Nanobody design against a Bacteroidota abasic site processing protein

Target, an abasic site processing protein from Bacteroidota (possibly a single domain): MCFQTELSLTYTQLENRFNAMFREGADYKSGKYSGFSHPRTPVIANRDPGTLEMMQWGLIPPWAKDTEIKKYTLNARLETLRSKPSFRDSVNRRCLVAASAFYEWQWLDPKGKKKQKYTLKLPGGEAFGLAGLWNTWTDRDTGEVMDTYTIITTEANELMSRIHNSKKRMPVLIDRGHETDWLENGEMVMQNDRLQATQDSQLTIPGKRTRQSTALK

Starting nanobody (VHH): QVQLVESGGGSVQAGGSLRLSCAASGNTRIIDAYGWFRQAPGKEREGVAALDTESGTPYYADSVKGRFTVSLDNAKNTVYLQMNSLKPEDTALYYCAASSHELLGGFGNLKLYDYWGQGTQVTVSA

A model of the two together, with the target as the first chain:
């Protein structure tokens, strides 16, 4: 399952890549994101495809009485999301979740006690849009409004099935030329076959350690 | 959309065993976990055991560890609770529940479970 992503782009690079503008006052910070902390990250929603919105990772469905469910809605499985209570009301609320990388762990033993971390990127570090669903949730007690999203996952391709060997899942990377089609009508054209995987390694420098990566093909 | 039917409840003396069954039907492919809950008269419904359907990872309340075993027959879409060394305090109405979410360690959280059975009574006499 996809629980960690990265954006290494500047504010302006993101706006150019997605042909969209951040809202005034957006608090975008480049870096690595863990879904378990429910960060607000840049998203292009079909309600306003010219805007980069800061939405919280962890979709809260419209029927929820509190925010607890967000712990369990970081991903939505493509095969079942239309029927699942947490996602079925949001199937037409499509978004692109901006990323420059995501991470997965390969199990090195049957029980997953030893794991190898892999970084997944497009060639040249090209930014991409992950297919997602969004919902705007209103706290019934306080009136607070929260924009939230989930990342859609699918069955792993050959590369990702070797890397995410425990569950053999991958997020859906929408082909750049088809991002508008996804947002407007839900047509899903993937570019996952362009993914390149590197495993983390470390190179010790006098007084400091620097990470070094090895590609998996 | 998913229906759950429990069976196997009944009366037993302390130290005895019972096996509960829960047959799932309907759109079971959206189910990521099954859980067993119980409610004694005048008490809150509490989690007893649960099973993640993909990994097979079981979860147990401390009060039943080593005595109860949860299992799943995927071919029959039936989850079981084997209850051994039963005690009078195990007397309760037992419910089968199903979740469309992975448990992620929260197996006793009632809000995770979207589908519920009607319950089967277990009575353990001294």
């Amino acid at each position: 399952m996809c629980f960690q992503t990265e954006l290494s782009l500047t504010y302006t690079q993101l706006e150019n890549r997605f042909n969209a503008m951040f809202r005034e006052g957006a608090d975008y910070k480049s870096g690595k994101y863990s879904g378990f902390s429910h960060p607000r990250t840049p998203v292009i929603a079909n309600r306003d495809p010219g805007t980069l919105e800061m939405m919280q990772w962890g979709l809260i469905p419209p029927w929820a009485k509190d925010t607890e469910i967000k712990k369990y809605t970081l991903n939505a499985r493509l095969e079942t999301l239309r029927s699942k209570p947490s996602f079925r009301d949001s199937v037409n609320r499509r978004c692109l979740v901006a990323a420059s990388a995501f991470y997965e762990w390969q199990w090195l033993d049957p029980k997953g006690k030893k794991k190898q971390k892999y970084t997944l990127k497009l060639p040249g570090g090209e930014a991409f849009g992950l297919a997602g669903l969004w919902n705007t949730w209103t706290d019934r007690d306080t009136g607070e409004v929260m924009d939230t999203y989930t990342i859609i996952t699918t069955e792993a391709n050959e590369l990702m099935s070797r890397i995410h060997n425990s569950k053999k899942r991958m997020p859906v990377l929408i082909d750049r030329g088809h991002e508008t089609d996804w947002l407007e009508n839900g047509e899903m054209v993937m570019q996952n076959d362009r993914l390149q995987a590197t495993q983390d390694s470390q190179l010790t420098i006098p007084g400091k350690r620097t990470r070094q990566s090895t590609a998996l093909k | 959309q998913v229906q759950l039917v429990e069976s196997g409840g009944g009366s037993v003396q302390a130290g005895g065993s019972l096996r509960l069954s829960c047959a799932a039907s309907g759109n079971t492919r959206i189910i990521d976990a099954y859980g067993w809950f119980r409610q004694a008269p005048g008490k809150e419904r509490e989690g007893v055991a649960a099973l993640d359907t993909e990994s097979g990872t079981p979860y147990y309340a401390d009060s039943v560890k080593g005595r109860f075993t949860v299992s799943l027959d995927n071919a029959k879409n039936t989850v079981y609770l084997q209850m051994n060394s039963l005690k009078p305090e195990d007397t309760a109405l037992y419910y089968c529940a199903a979740s469309s979410h992975e448990l992620l360690g929260g197996f006793g959280n009632l809000k995770l479970y979207d589908y519920w059975g009607q319950g089967t009574q277990v009575t353990v006499s001294a």

The site on the target is largely helical. Ile69 and Tyr72 offer nonpolar surface, Lys71, Arg77, Lys84 and Lys167 carry positive charge, and Asp66 and Glu68 carry negative charge. The starting binder meets it with all three CDR loops. Residues are numbered sequentially along each chain, without an antibody numbering scheme. Nothing here is measured: the structures are predicted, and each outcome reflects a model's assessment of the interface.

Each mutant is built on and compared with the reference, the best design so far. The first changes the starting design by N27D in CDR1 and L103V in CDR3. Binder Asn27 only grazes target Ser83, as binder Leu103 does target Tyr72. The mutant underperforms in silico. It cannot be placed reliably on the target, so no contacts are available to explain the loss.

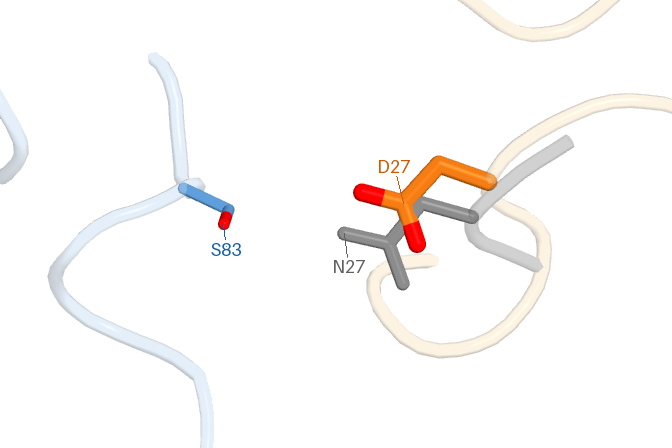
N27D beside target Ser83, with the old side chain in gray, the new one in orange and the target in blue. Here and below, any dashes link polar atoms that lie close in one sampled model; the text counts only contacts that most of the models share.

S100T and G106D both lie in CDR3. Ser100 rests against target Lys84 and makes a backbone hydrogen bond to it, while Gly106 just reaches target Tyr72. This pair outperforms the starting design in silico and becomes the reference. Thr100 keeps the serine's contacts and adds target Pro85, and Asp106 lies against Tyr72 and hydrogen bonds to it. Threonine's extra methyl and a side chain where glycine has none could each improve the fit, but their effects are not separated.

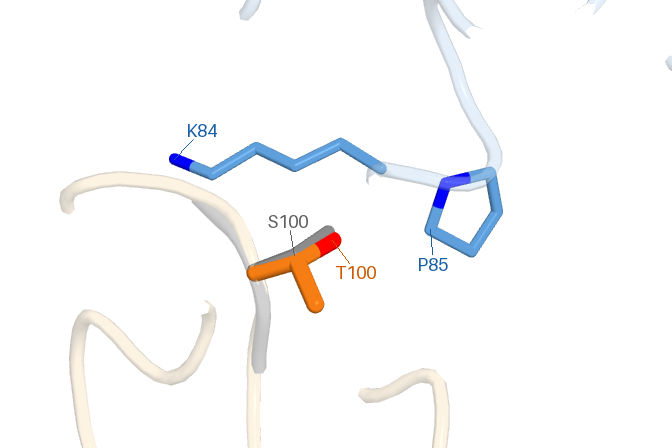
S100T with target Lys84 and Pro85.

The next mutant combines E102D and L103I in CDR3, where Glu102 forms a salt bridge with target Lys167 and Leu103 brushes target Tyr72. It ties with the reference in silico and is not kept. The shorter acid still reaches Lys167, and Ile103 stays peripheral. Binder Asp52 gains a bridge to Lys167, perhaps offsetting the lost packing of binder Ile30 on target Ser83 and binder Asp114 on target Pro85.

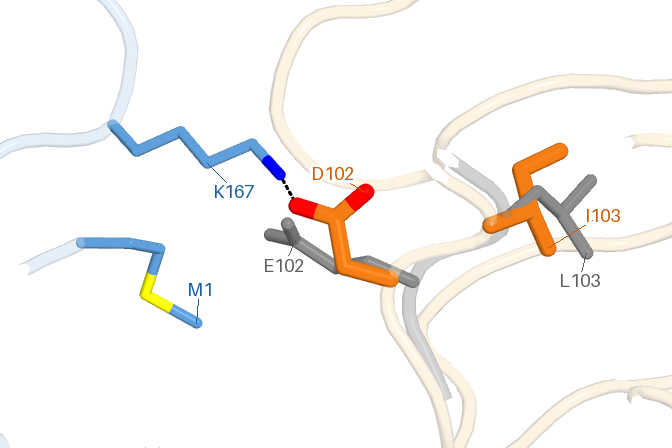
E102D and L103I with target Met1 and Lys167.

T100S and H101L alter neighboring CDR3 residues. Thr100 contacts target Lys84 and Pro85, while His101 sits against target Ile69 and Tyr72 and hydrogen bonds to Ser86. The computed result is level, so the reference stands. Leu101 keeps the packing without the hydrogen bond. Ser100 retains only its backbone bond, and binder Asp114 leaves Pro85. Both mutations may be neutral, or they may cancel.

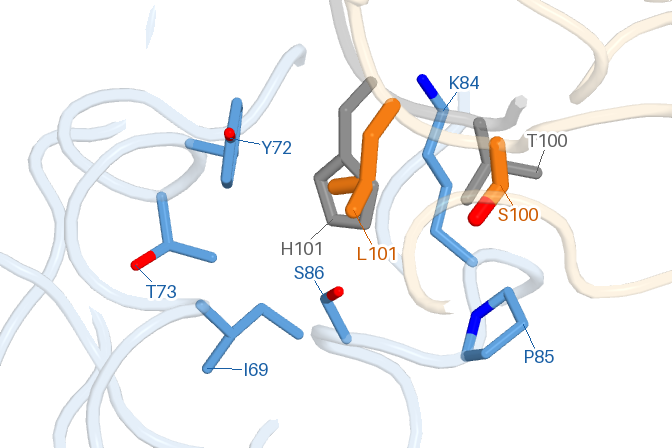
H101L and T100S with target Ile69, Tyr72, Lys84, Pro85 and Ser86.

H101L is then paired with D52E in CDR2. Asp52 has no stable target contact, and His101 again touches target Ile69, Tyr72 and Ser86. In silico the mutant outperforms the reference, and both mutations carry forward. Leu101 lies on Ile69 and Tyr72, a surface that plausibly suits a nonpolar side chain, while Glu52 finds no lasting partner. The contacts do not explain the gain or assign it to either mutation.

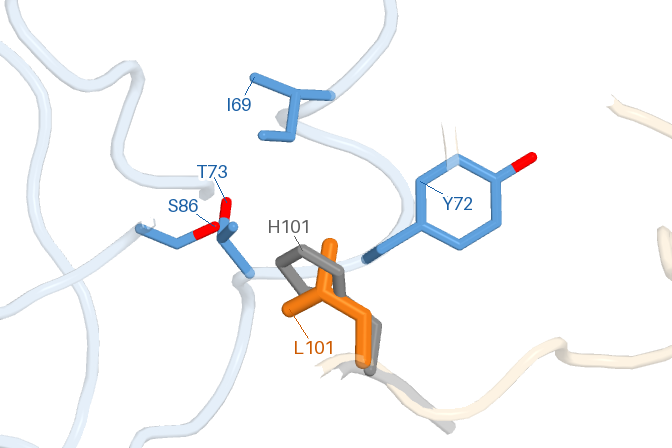
H101L with target Ile69, Tyr72, Thr73 and Ser86.

N109K replaces a CDR3 asparagine that hydrogen bonds to target Glu68. This single mutation outperforms the reference in silico and is retained. Lys109 itself only skims target Glu68 and Tyr72, but binder Leu104 now packs against target Lys71, and binder Asp106 forms a salt bridge with that lysine. The benefit is probably indirect, through a better-seated loop, although positive charge near Glu68 may also help.

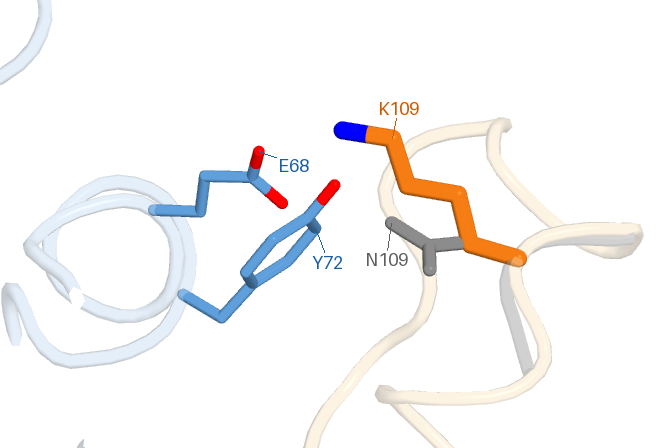
N109K with target Glu68 and Tyr72.

T28I in CDR1 and S55D in CDR2 change residues with no consistent hold on the target. The mutant matches the reference in silico and is set aside. Ile28 remains unengaged, Asp55 grazes target Lys167, and binder Asp32 gains a salt bridge to target Arg77. Both mutated positions seem too peripheral to matter much.

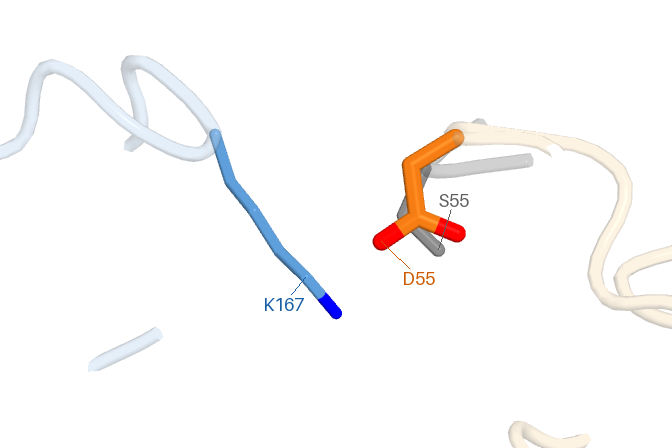
S55D with target Lys167.

I30L and E102L come next. Ile30 in CDR1 nestles against target Thr80, Ser83 and Lys84, and binder Glu102 now bridges target Arg77 and Lys167. The mutant underperforms by a wide margin in silico. Leu30 loses Lys84, and Leu102 trades the salt bridges for contact with target Met1. Removing an acid from between basic side chains is a likely cost, though the altered branching at position 30 may contribute.

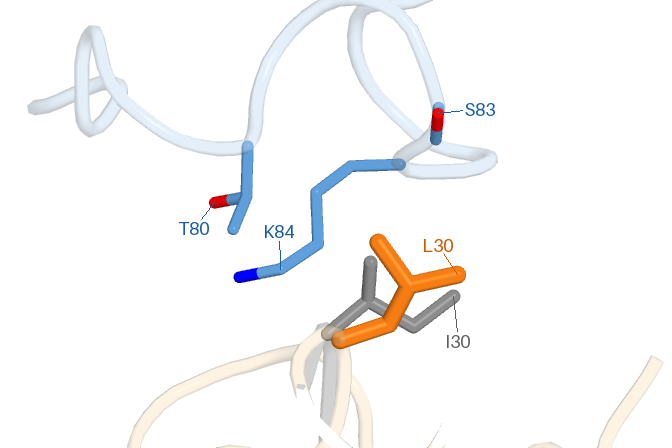
I30L with target Thr80, Ser83 and Lys84.

In CDR3, L103Y enlarges a residue that lightly touches target Tyr72, and D114N neutralizes one that rests on target Pro85. In silico, this pair underperforms severely. Tyr103 gains no firmer contact, and Asn114 hardly reaches Pro85. Binder Glu102 also loses target Lys167, and binder Leu104 comes off target Lys71 and Tyr72. These wider losses suggest that one or both mutations shift the loop.

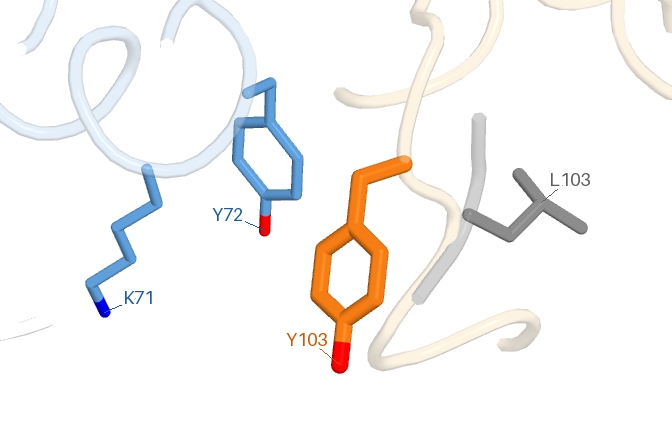
L103Y with target Lys71 and Tyr72, the old binder overlaid on the new pose.

Another mutant joins S55D to P58T in CDR2, where neither Ser55 nor Pro58 steadily touches the target. The prediction is essentially unchanged, and the reference stays. Asp55 brushes target Lys167 and Thr58 finds no partner, which suggests that position 58 lies outside the interface.

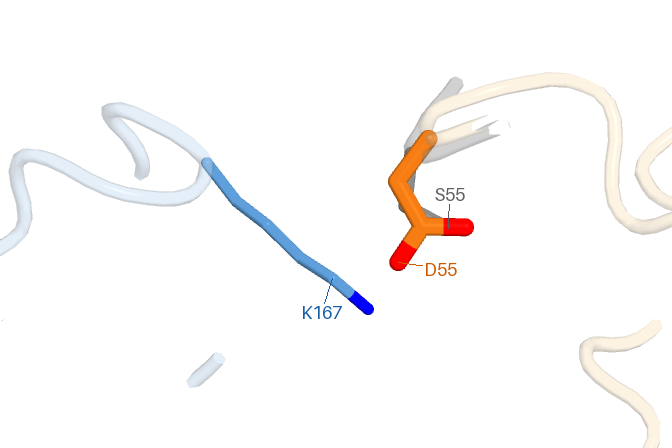
S55D beside target Lys167.

S55D is also tested alone, replacing the same unengaged serine. It performs on a par with the reference in silico and is not adopted. Asp55 again only skims target Lys167, and binder Asp32 bridges to target Arg77. An acid merely near a lysine apparently adds little, and the result implies that T28I and P58T are also close to neutral.

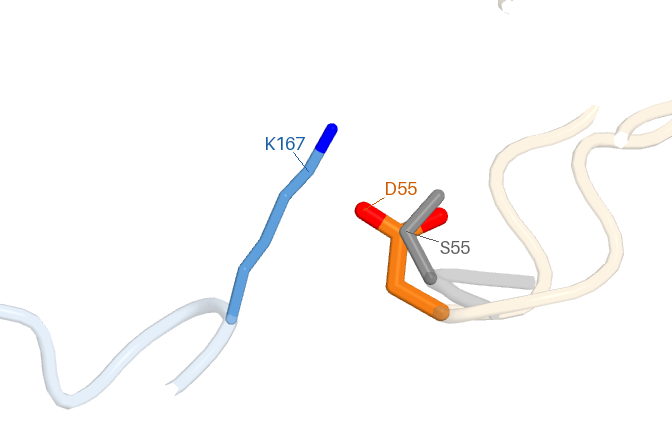
The S55D mutation and target Lys167.

E54D shortens the CDR2 acid that pairs with target Arg77, and L101H restores histidine where leucine lies on target Ile69 and Tyr72. The mutant draws level in silico, leaving the reference in place. Asp54 keeps the salt bridge. His101 gives up Ile69 but stays against Tyr72, hydrogen bonding to its backbone and to target Ser86. Those polar contacts may make up for the lost packing.

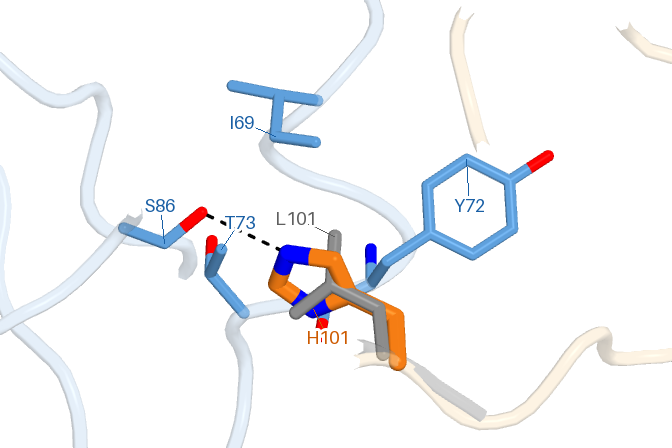
L101H with target Ile69, Tyr72, Thr73 and Ser86.

L104V and D114N change CDR3 residues that lean on the target, Leu104 on Lys71 and Tyr72, and Asp114 on Pro85. Together they greatly underperform the reference in silico. Val104 has no stable contact, Asn114 only grazes Pro85, and binder Asp106 stops packing against Tyr72, although binder Lys111 gains a bridge to target Glu68. Valine may be too short here. However, both mutants containing D114N fall far behind, so that mutation is also suspect.

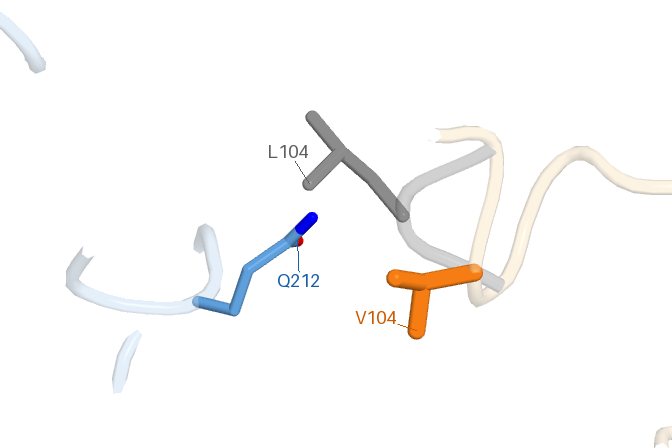
L104V with target Gln212, the old binder overlaid on the new pose.

E54M and D106N each remove a binder acid. Glu54 pairs with target Arg77, while Asp106 pairs with target Lys71 and both packs against and hydrogen bonds to Tyr72. The mutant underperforms in silico. Met54 lies along Arg77, Asn106 keeps only the hydrogen bond, and binder Leu104 loses Lys71. Lost charge pairing is the likely cause, and a new bridge from binder Asp32 to Arg77 does not appear to repay it.

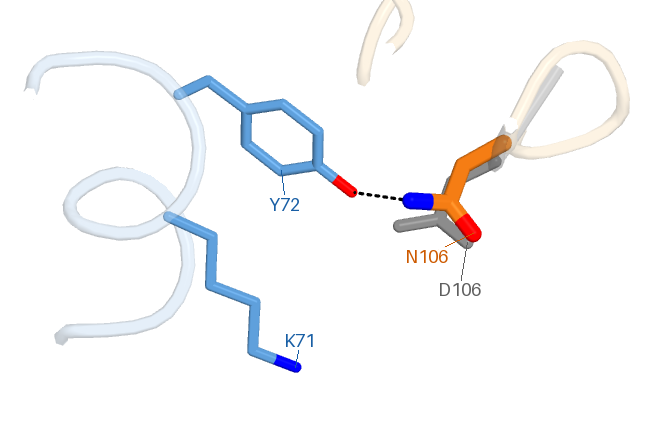
D106N with target Lys71 and Tyr72.

I30L is combined with D106M. Binder Ile30 contacts target Thr80, Ser83 and Lys84, and binder Asp106 holds target Lys71 and Tyr72. This mutant underperforms drastically in silico. No reliable bound arrangement emerges, so any explanation is tentative. Methionine cannot reproduce aspartate's salt bridge, and both mutants containing I30L fare very poorly, but neither mutation is tested alone.

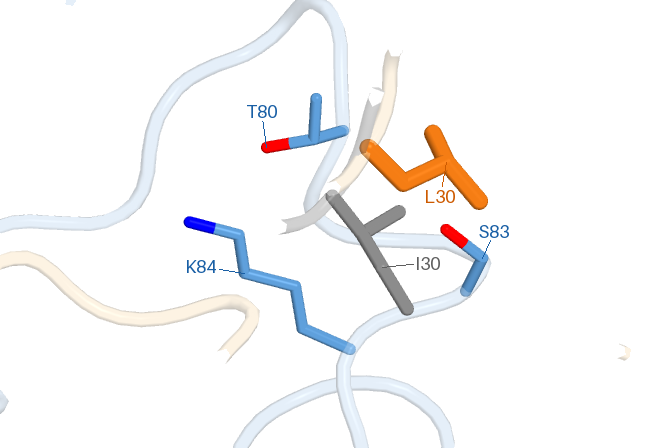
I30L beside target Thr80, Ser83 and Lys84.

The best design overall carries D52E, S100T, H101L, G106D and N109K. It far outperforms the starting nanobody in silico, and its interface is predicted with confidence.

Final nanobody: QVQLVESGGGSVQAGGSLRLSCAASGNTRIIDAYGWFRQAPGKEREGVAALETESGTPYYADSVKGRFTVSLDNAKNTVYLQMNSLKPEDTALYYCAASTLELLGDFGKLKLYDYWGQGTQVTVSA

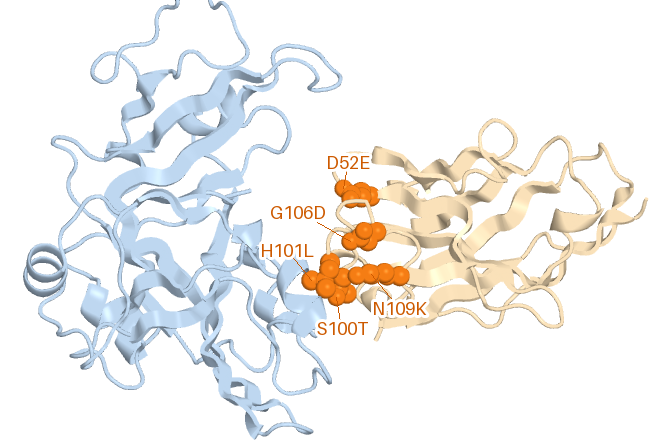
The final complex, with the target in pale blue, the binder in pale orange and the side chains that differ from the start as orange spheres.

The predictions favor a binder that sets acids against this target's basic residues: Asp32 against Lys84, Glu54 against Arg77, Glu102 between Arg77 and Lys167, and Asp106 against Lys71, where it also hydrogen bonds to target Tyr72. Either acid length appears tolerated at 54 and 102. On the target's acidic side, binder Lys111 pairs with Asp66, and lysine is favored over asparagine at 109.

The favored design also packs closely. Binder Leu101, Leu104 and Leu112 gather around target Tyr72, with histidine a plausible alternative at 101. Binder Ile30, Thr100 and Asp114 cover the target stretch from Thr80 to Pro85, and binder Arg29 hydrogen bonds to the backbone of target Glu79. Mutations tried at 28, 55 and 58 offer no predicted gain. The changes to avoid, all judged from paired mutations, are uncharged replacements for the acids at 54, 102, 106 and 114, leucine at 30, tyrosine at 103, valine at 104, and N27D together with L103V.